Biochemist: The target is a Regulator of ribonuclease activity B domain-containing protein from Paracoccaceae.

Target sequence: MDLKQQKAETEQVFREIQSMESLPEKACINFQFVTDEPKADWDGFTEAAEAAGYTVEWYEADDEDDEDCLEITTGPVVLTFENLWAEEEKLTLMAAIYGFIADGWGFFEEE

Starting nanobody, numbered sequentially like the target: EVKLVESGGGLVQPGGSLRLSCAASGFKSFIFRMAWYRQTPGKQRDLVADIDILGNTNYGDSVKGRFTISRDNTKNTVYLQMNSLKPEDTAVYYCTANNFYPRSGRNRGASWGQGTQVTVSS

Predicted starting complex, target first:
């Protein structure tokens, strides 16, 4: 993935959301990562992300046209584009080491 | 509880029009993508149209030019305007919603509605 293009896409979406509604001051951010490489290191990526303080969940694909994925969730962060991108960039670069590609993100308030 | 409620289905003659609506409730975050899928008995569900929070749309080849998807982000509601209906459009139509922004356009982790029947026949 071209990081410059990825950043621009994330910023565009974040700015649009920001213009539409009041965002929470803090949120947990979730990212999904996929792979089409047989040699991808699922355990290695999980261990690296957990060591860095993230929560990791594995999801199996529901149908043959989709991919299994890892969902990686931050602890609560101050919800700004700069913090969202900092997390996304860090995890995108980590994912590439283990054969994974960033696929998407969302956020939610902690209860 | 996350709920998606479709409405607007029914019986219509070929060449006619219908407008489907789907209201989403119970989501704790923004809904980043909504979509319509359809299914005939014995076949897989097919993407009809989707729309993301930015308003970007995609259409299945068989409906392009005849169907229009739109959304009201303030109501978490998606619409499907179906014009020039054909018997081949007969199906159960399902609404879906994702609360994250998938770069691949896949429907991974989506919530699904119960479906609404559309029947196009003489």
């Amino acid at each position: 993935m071209d990081l410059k293009q990825q950043k621009a896409e994330t910023e565009q979406v974040f700015r649009e959301i920001q213009s539409m509604e009041s965002l929470p001051e803090k949120a947990c951010i979730n990212f999904q990562f996929v792979t089409d490489e047989p040699k991808a290191d699922w355990d290695g990526f999980t261990e690296a992300a957990e060591a860095a303080g993230y929560t990791v969940e594995w999801y199996e694909a529901d149908d043959e046209d989709d991919e299994d994925c890892l969902e990686i969730t931050t602890g609560p962060v101050v919800l700004t584009f700069e913090n969202l991108w900092a997390e996304e960039e860090k995890l995108t670069l980590m994912a590439a080491i283990y054969g994974f590609i960033a696929d998407g993100w969302g956020f939610f308030e902690e209860e | 509880e996350v709920k998606l409620v479709e409405s607007g289905g029914g019986l219509v003659q070929p060449g006619g029009s219908l407008r489907l609506s789907c209201a989403a409730s119970g989501f704790k975050s923004f809904i980043f993508r909504m979509a319509w899928y359809r299914q005939t008995p014995g076949k897989q569900r097919d993407l009809v149209a989707d729309i993301d929070i930015l308003g970007n749309t995609n259409y299945g080849d068989s409906v392009k030019g005849r169907f229009t998807i739109s959304r009201d982000n303030t109501k978490n509601t998606v619409y499907l305007q179906m014009n020039s209906l054909k018997p081949e459009d007969t199906a159960v139509y399902y609404c879906t919603a994702n609360n994250f922004y998938p770069r691949s356009g896949r429907n991974r982790g989506a919530s699904w509605g119960q479906g609404t029947q559309v029947t196009v026949s003489s």

Structural biologist: Every structure and effect on binding here is computed, not measured.

Biochemist: The first variant has asparagine in place of Asp52 and serine in place of Arg106. What happens?

Structural biologist: Asp52 has no stable contact, while Arg106 touches target Asp66 and hydrogen-bonds to the Asp65 backbone. Predicted affinity is higher, making this the baseline. Ser106 and the binder's Arg108 backbone hydrogen-bond to target Asp66, and Asn52 stays unengaged. Neither replacement can be credited alone.

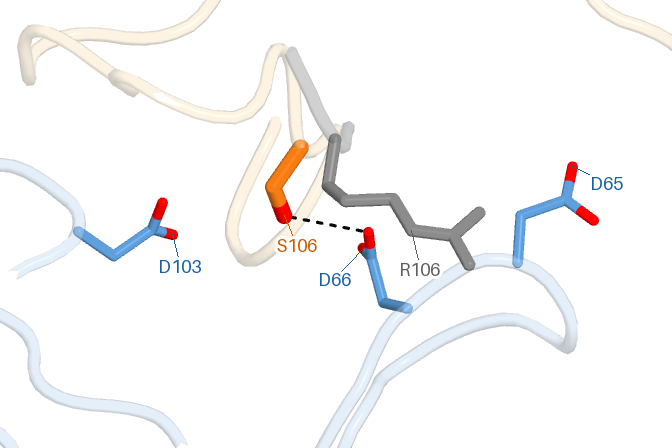
Serine (orange) in place of Arg106 (gray), with target Asp65, Asp66 and Asp103 (blue). Dashes in these pictures mark polar contacts in a single prediction; the discussion ignores those that don't recur across predictions.

Biochemist: What about aspartate back in place of Asn52, with tyrosine in place of Gly109?

Structural biologist: Of those, only Gly109 engages the target, through a backbone hydrogen bond to Asp62. Predicted binding is weaker, so the baseline stands. Tyr109 reaches target Gln32, Tyr59 and Glu71, but binder Arg108 stops resting against target Asp66. Either replacement could be responsible.

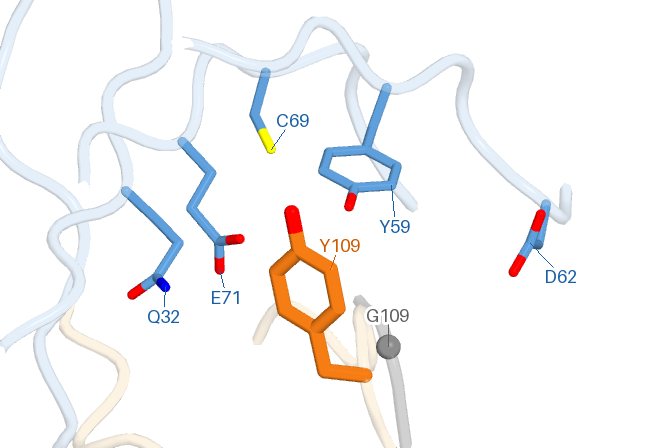
Tyrosine in place of Gly109, with target Gln32, Tyr59, Asp62 and Glu71.

Biochemist: And methionine in place of Phe30?

Structural biologist: This CDR1 ring lies against target Ile17, Met20, Glu21, Leu23 and Phe107. The variant has lower predicted affinity. Methionine loses Leu23 and Phe107, suggesting that a flexible chain covers this mostly hydrophobic patch less well than a broad ring.

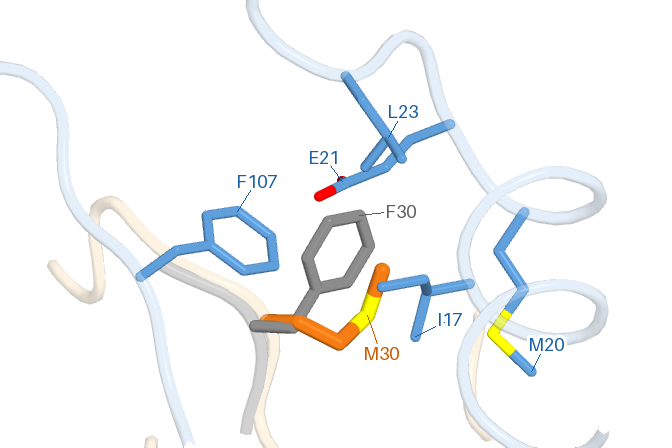
Methionine in place of Phe30, with target Ile17, Leu23 and Phe107.

Biochemist: How does glycine in place of Ala110 fare?

Structural biologist: Ala110, in CDR3, only grazes target Asp62. Predicted affinity is essentially unchanged, and alanine stays. Glycine makes no lasting contact, so the methyl group probably contributes little.

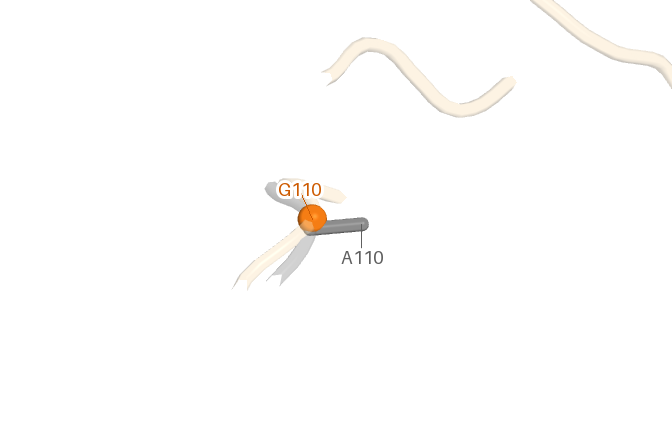
Glycine in place of Ala110, with no target residue near enough to draw.

Biochemist: Suppose we have tyrosine in place of Pro102.

Structural biologist: That CDR3 proline just brushes target Asp103 and Gly104. Predicted binding is stronger, and Tyr102 joins the baseline. It hydrogen-bonds to target Gln32 and touches Asp103, while binder Phe100 gains target Asn30, Phe31 and Gly106. The longer side chain may help directly, and removing proline's backbone constraint may let the loop settle closer.

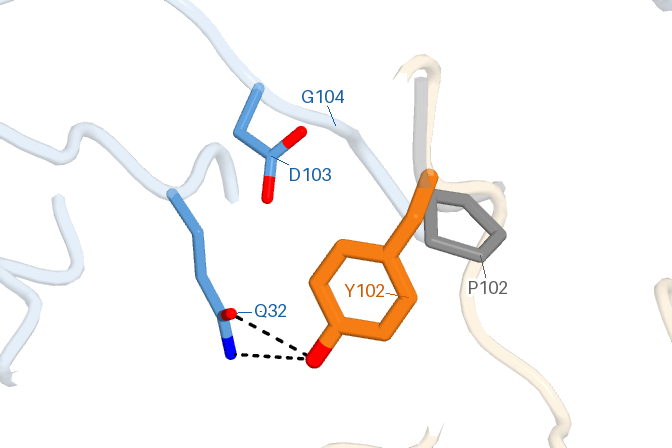
Tyrosine in place of Pro102, with target Gln32, Asp103 and Gly104.

Biochemist: What does glycine in place of Phe32 do?

Structural biologist: Phe32, in CDR1, sits against target Val13, Ile17 and Trp105. Predicted affinity is higher, so Gly32 is carried forward. Glycine has no stable contact itself, but binder Ile53 gains target Val13, and binder Phe30 trades target Met20, Glu21 and Leu23 for Trp105 and Gly106. Removing one ring apparently gives its neighbours room to repack.

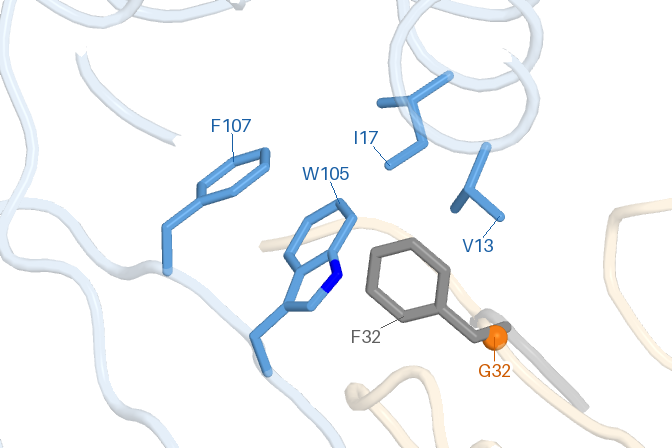
Glycine in place of Phe32, with target Val13, Ile17 and Trp105.

Biochemist: And leucine in place of Arg103?

Structural biologist: This CDR3 arginine forms salt bridges with target Glu9 and Glu88, touches Gln6, and hydrogen-bonds to Thr10 and the Asp103 backbone. Predicted binding is about the same, and arginine remains. Leucine lies against target Met1, Gln6, Glu9, Ala102 and Asp103, retaining a backbone hydrogen bond to Asp103. That packing may offset the lost salt bridges, which often contribute little when water competes.

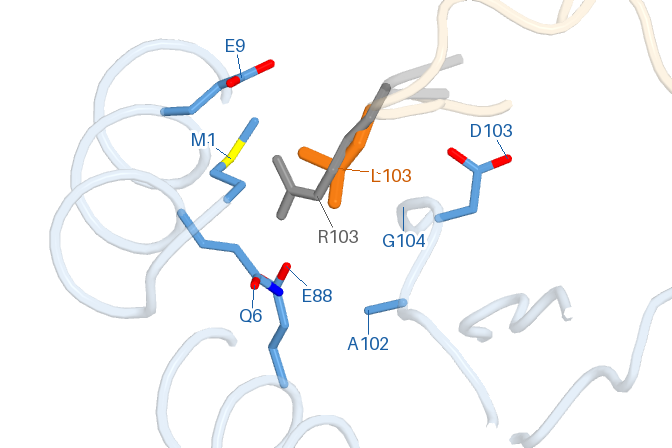
Leucine in place of Arg103, with target Met1, Gln6, Glu9 and Glu88.

Biochemist: Take methionine in place of Phe30 together with tryptophan in place of Tyr102.

Structural biologist: Phe30 now contacts target Ile17, Trp105, Gly106 and Phe107, and Tyr102 hydrogen-bonds to target Gln32. The pair gives far lower predicted affinity. Met30 keeps only Ile17, Trp102 touches Gln32 without the hydrogen bond, and binder Phe100 loses target Phe31 and Gly104. Both loops seem to loosen, though their shares cannot be separated.

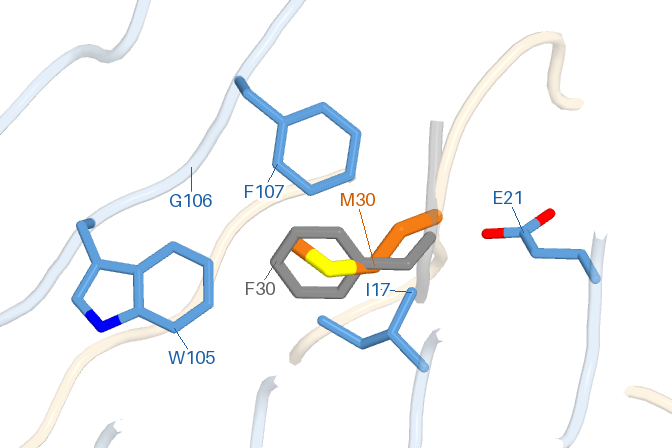
Methionine in place of Phe30, with target Ile17, Trp105 and Phe107.

Biochemist: What about lysine in place of Ser106?

Structural biologist: In the current baseline, this serine only skims target Asp103. Predicted binding comes out weaker. Lysine forms a salt bridge with target Glu67, so the contacts do not explain the result.

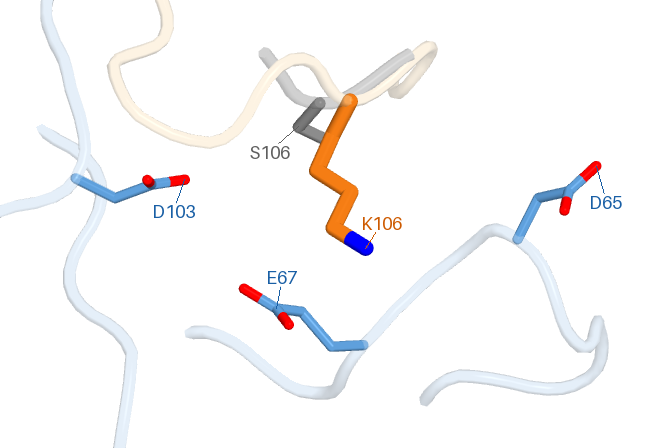
Lysine in place of Ser106, with target Asp65, Glu67 and Asp103.

Biochemist: Further along CDR3, how about asparagine in place of Arg108?

Structural biologist: Arg108 rests on target Cys69 and hydrogen-bonds to the Glu67 backbone. Predicted affinity is lower. Asparagine makes hydrogen bonds with target Asp62, Asp66 and Glu67 but loses Cys69. Those bonds may not repay the loss of a long, positive side chain beside an acidic loop.

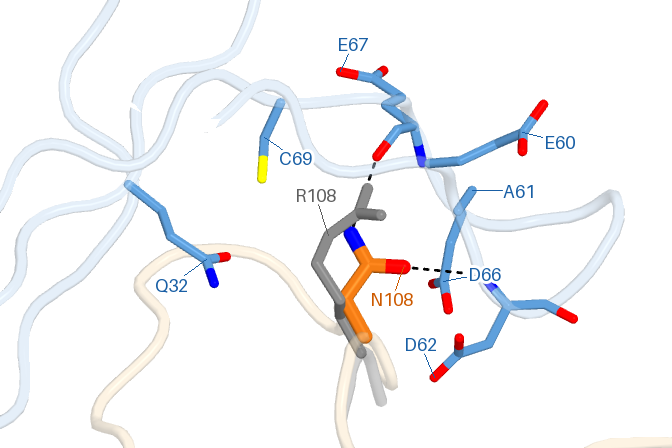
Asparagine in place of Arg108, with target Asp62, Asp66, Glu67 and Cys69.

Biochemist: Back in CDR1, what follows from glutamate in place of Ser29?

Structural biologist: The serine hydrogen-bonds to the backbone of target Phe107. Predicted binding holds level, and Ser29 stays. Glutamate leans on target Phe107 and Phe108, while binder Phe30 loses target Trp105, so gains and losses plausibly cancel.

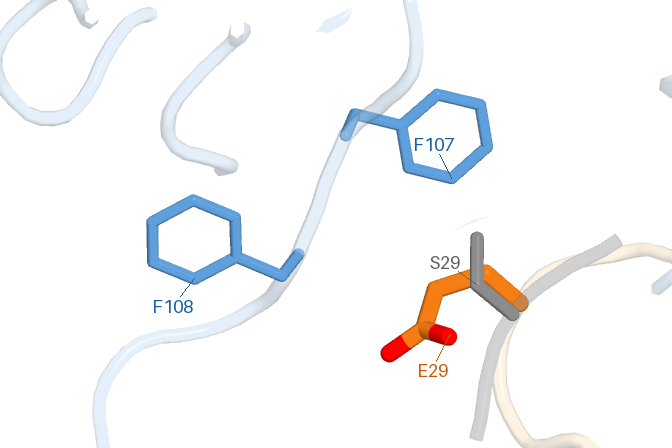
Glutamate in place of Ser29, with target Phe107 and Phe108.

Biochemist: And tyrosine in place of Phe30?

Structural biologist: The phenylalanine nestles among target Ile17, Trp105, Gly106 and Phe107. With tyrosine, predicted binding is weaker. It gains a backbone hydrogen bond with target Glu21 but loses Trp105 and Gly106. The added hydroxyl probably keeps the ring from seating as well in this nonpolar spot.

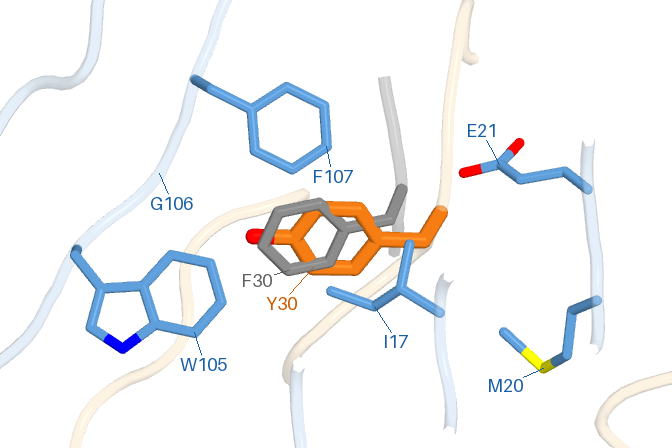
Tyrosine in place of Phe30, with target Ile17, Glu21, Trp105 and Phe107.

Biochemist: How does valine in place of Tyr101 compare?

Structural biologist: Tyr101, in CDR3, covers target Glu9, Val13 and Trp105, hydrogen-bonds to Glu9, and pairs backbone to backbone with Trp105. Predicted affinity is lower. Valine preserves the Val13 and Trp105 interactions but seems too short to reach Glu9, and it has no hydroxyl to offer.

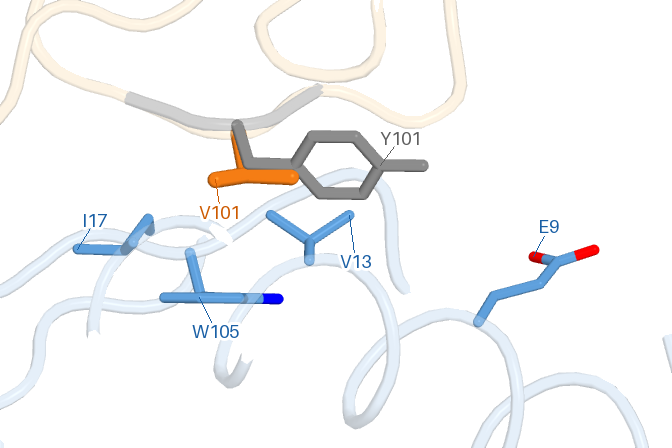
Valine in place of Tyr101, with target Glu9, Val13 and Trp105.

Biochemist: Consider asparagine in place of Arg103, plus phenylalanine in place of Arg108.

Structural biologist: Arg103 has its salt bridges to target Glu9 and Glu88, and Arg108 meets target Glu67 and Cys69. Predicted binding is much weaker. Asn103 keeps only the backbone bond to target Asp103, while Phe108 touches target Tyr59 and Cys69 but loses Glu67. Unlike leucine, asparagine offers no compensating packing, which may matter, though either replacement could contribute.

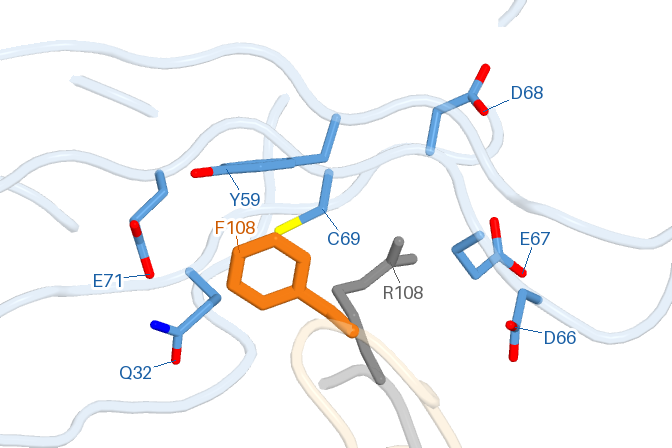
Phenylalanine in place of Arg108, with target Tyr59, Glu67 and Cys69.

Biochemist: What happens with aspartate in place of Tyr101?

Structural biologist: That tyrosine spans the target's helix at Glu9 and Val13 and its strand at Trp105. Predicted affinity is far lower. The modelled complex is too uncertain to assign contacts, but a short, negative side chain would plausibly suit neither Glu9 nor the hydrophobic surface beside it.

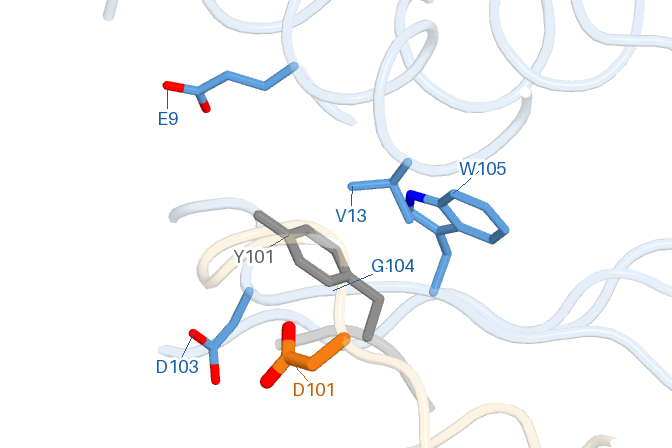
Aspartate in place of Tyr101, with target Glu9, Val13 and Trp105.

Biochemist: And tyrosine in place of Ser104, with lysine in place of Arg108?

Structural biologist: Ser104 hydrogen-bonds to target Asp103 through both side chain and backbone, and Arg108 contacts target Glu67 and Cys69. The result is weaker predicted binding. Lysine retains arginine's contacts. Tyr104 gains target Ile101 but gives up the side-chain bond, and binder Tyr102 loses target Gln32. The bulkier ring may disturb the loop, although a cost from lysine cannot be excluded.

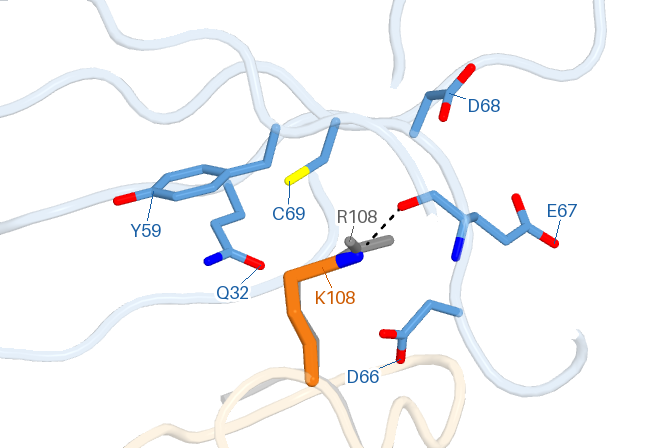
Lysine in place of Arg108, with target Gln32, Glu67 and Cys69.

Biochemist: Which variant ranks highest overall?

Structural biologist: The one combining Gly32, Asn52, Tyr102 and Ser106. Its predicted binding is far stronger than the starting nanobody's, and its interface is confidently modelled.

Its sequence: EVKLVESGGGLVQPGGSLRLSCAASGFKSFIGRMAWYRQTPGKQRDLVADINILGNTNYGDSVKGRFTISRDNTKNTVYLQMNSLKPEDTAVYYCTANNFYYRSGSNRGASWGQGTQVTVSS

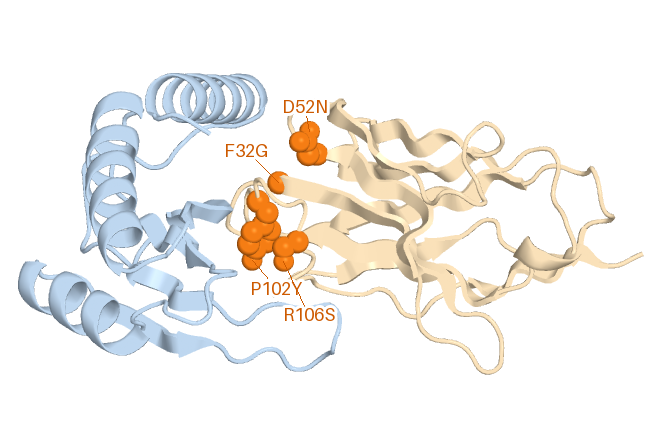
The final complex, with the target pale blue, the binder pale orange and side chains that differ from the start as orange spheres.

Biochemist: So what does this target want from a binder?

Structural biologist: The predictions favor an aromatic CDR3 stretch along the target's strands: Phe100 for packing, Tyr101 reaching target Glu9 and Trp105, and Tyr102 hydrogen-bonding to target Gln32. Binder position 103 accepts arginine's salt bridges or leucine's packing, while Ser104 holds target Asp103 and Arg108 meets the target's acidic loop. In CDR1, they favor phenylalanine at 30 with glycine leaving room at 32, and CDR2's Ile53 and Leu54 cover the target helix around Val13.

They disfavor methionine or tyrosine at binder position 30, valine and especially aspartate at 101, lysine at 106 and asparagine at 108. An extra hydrogen bond or salt bridge does not guarantee higher predicted affinity, so judge each replacement also by what it gives up and how its neighbours respond.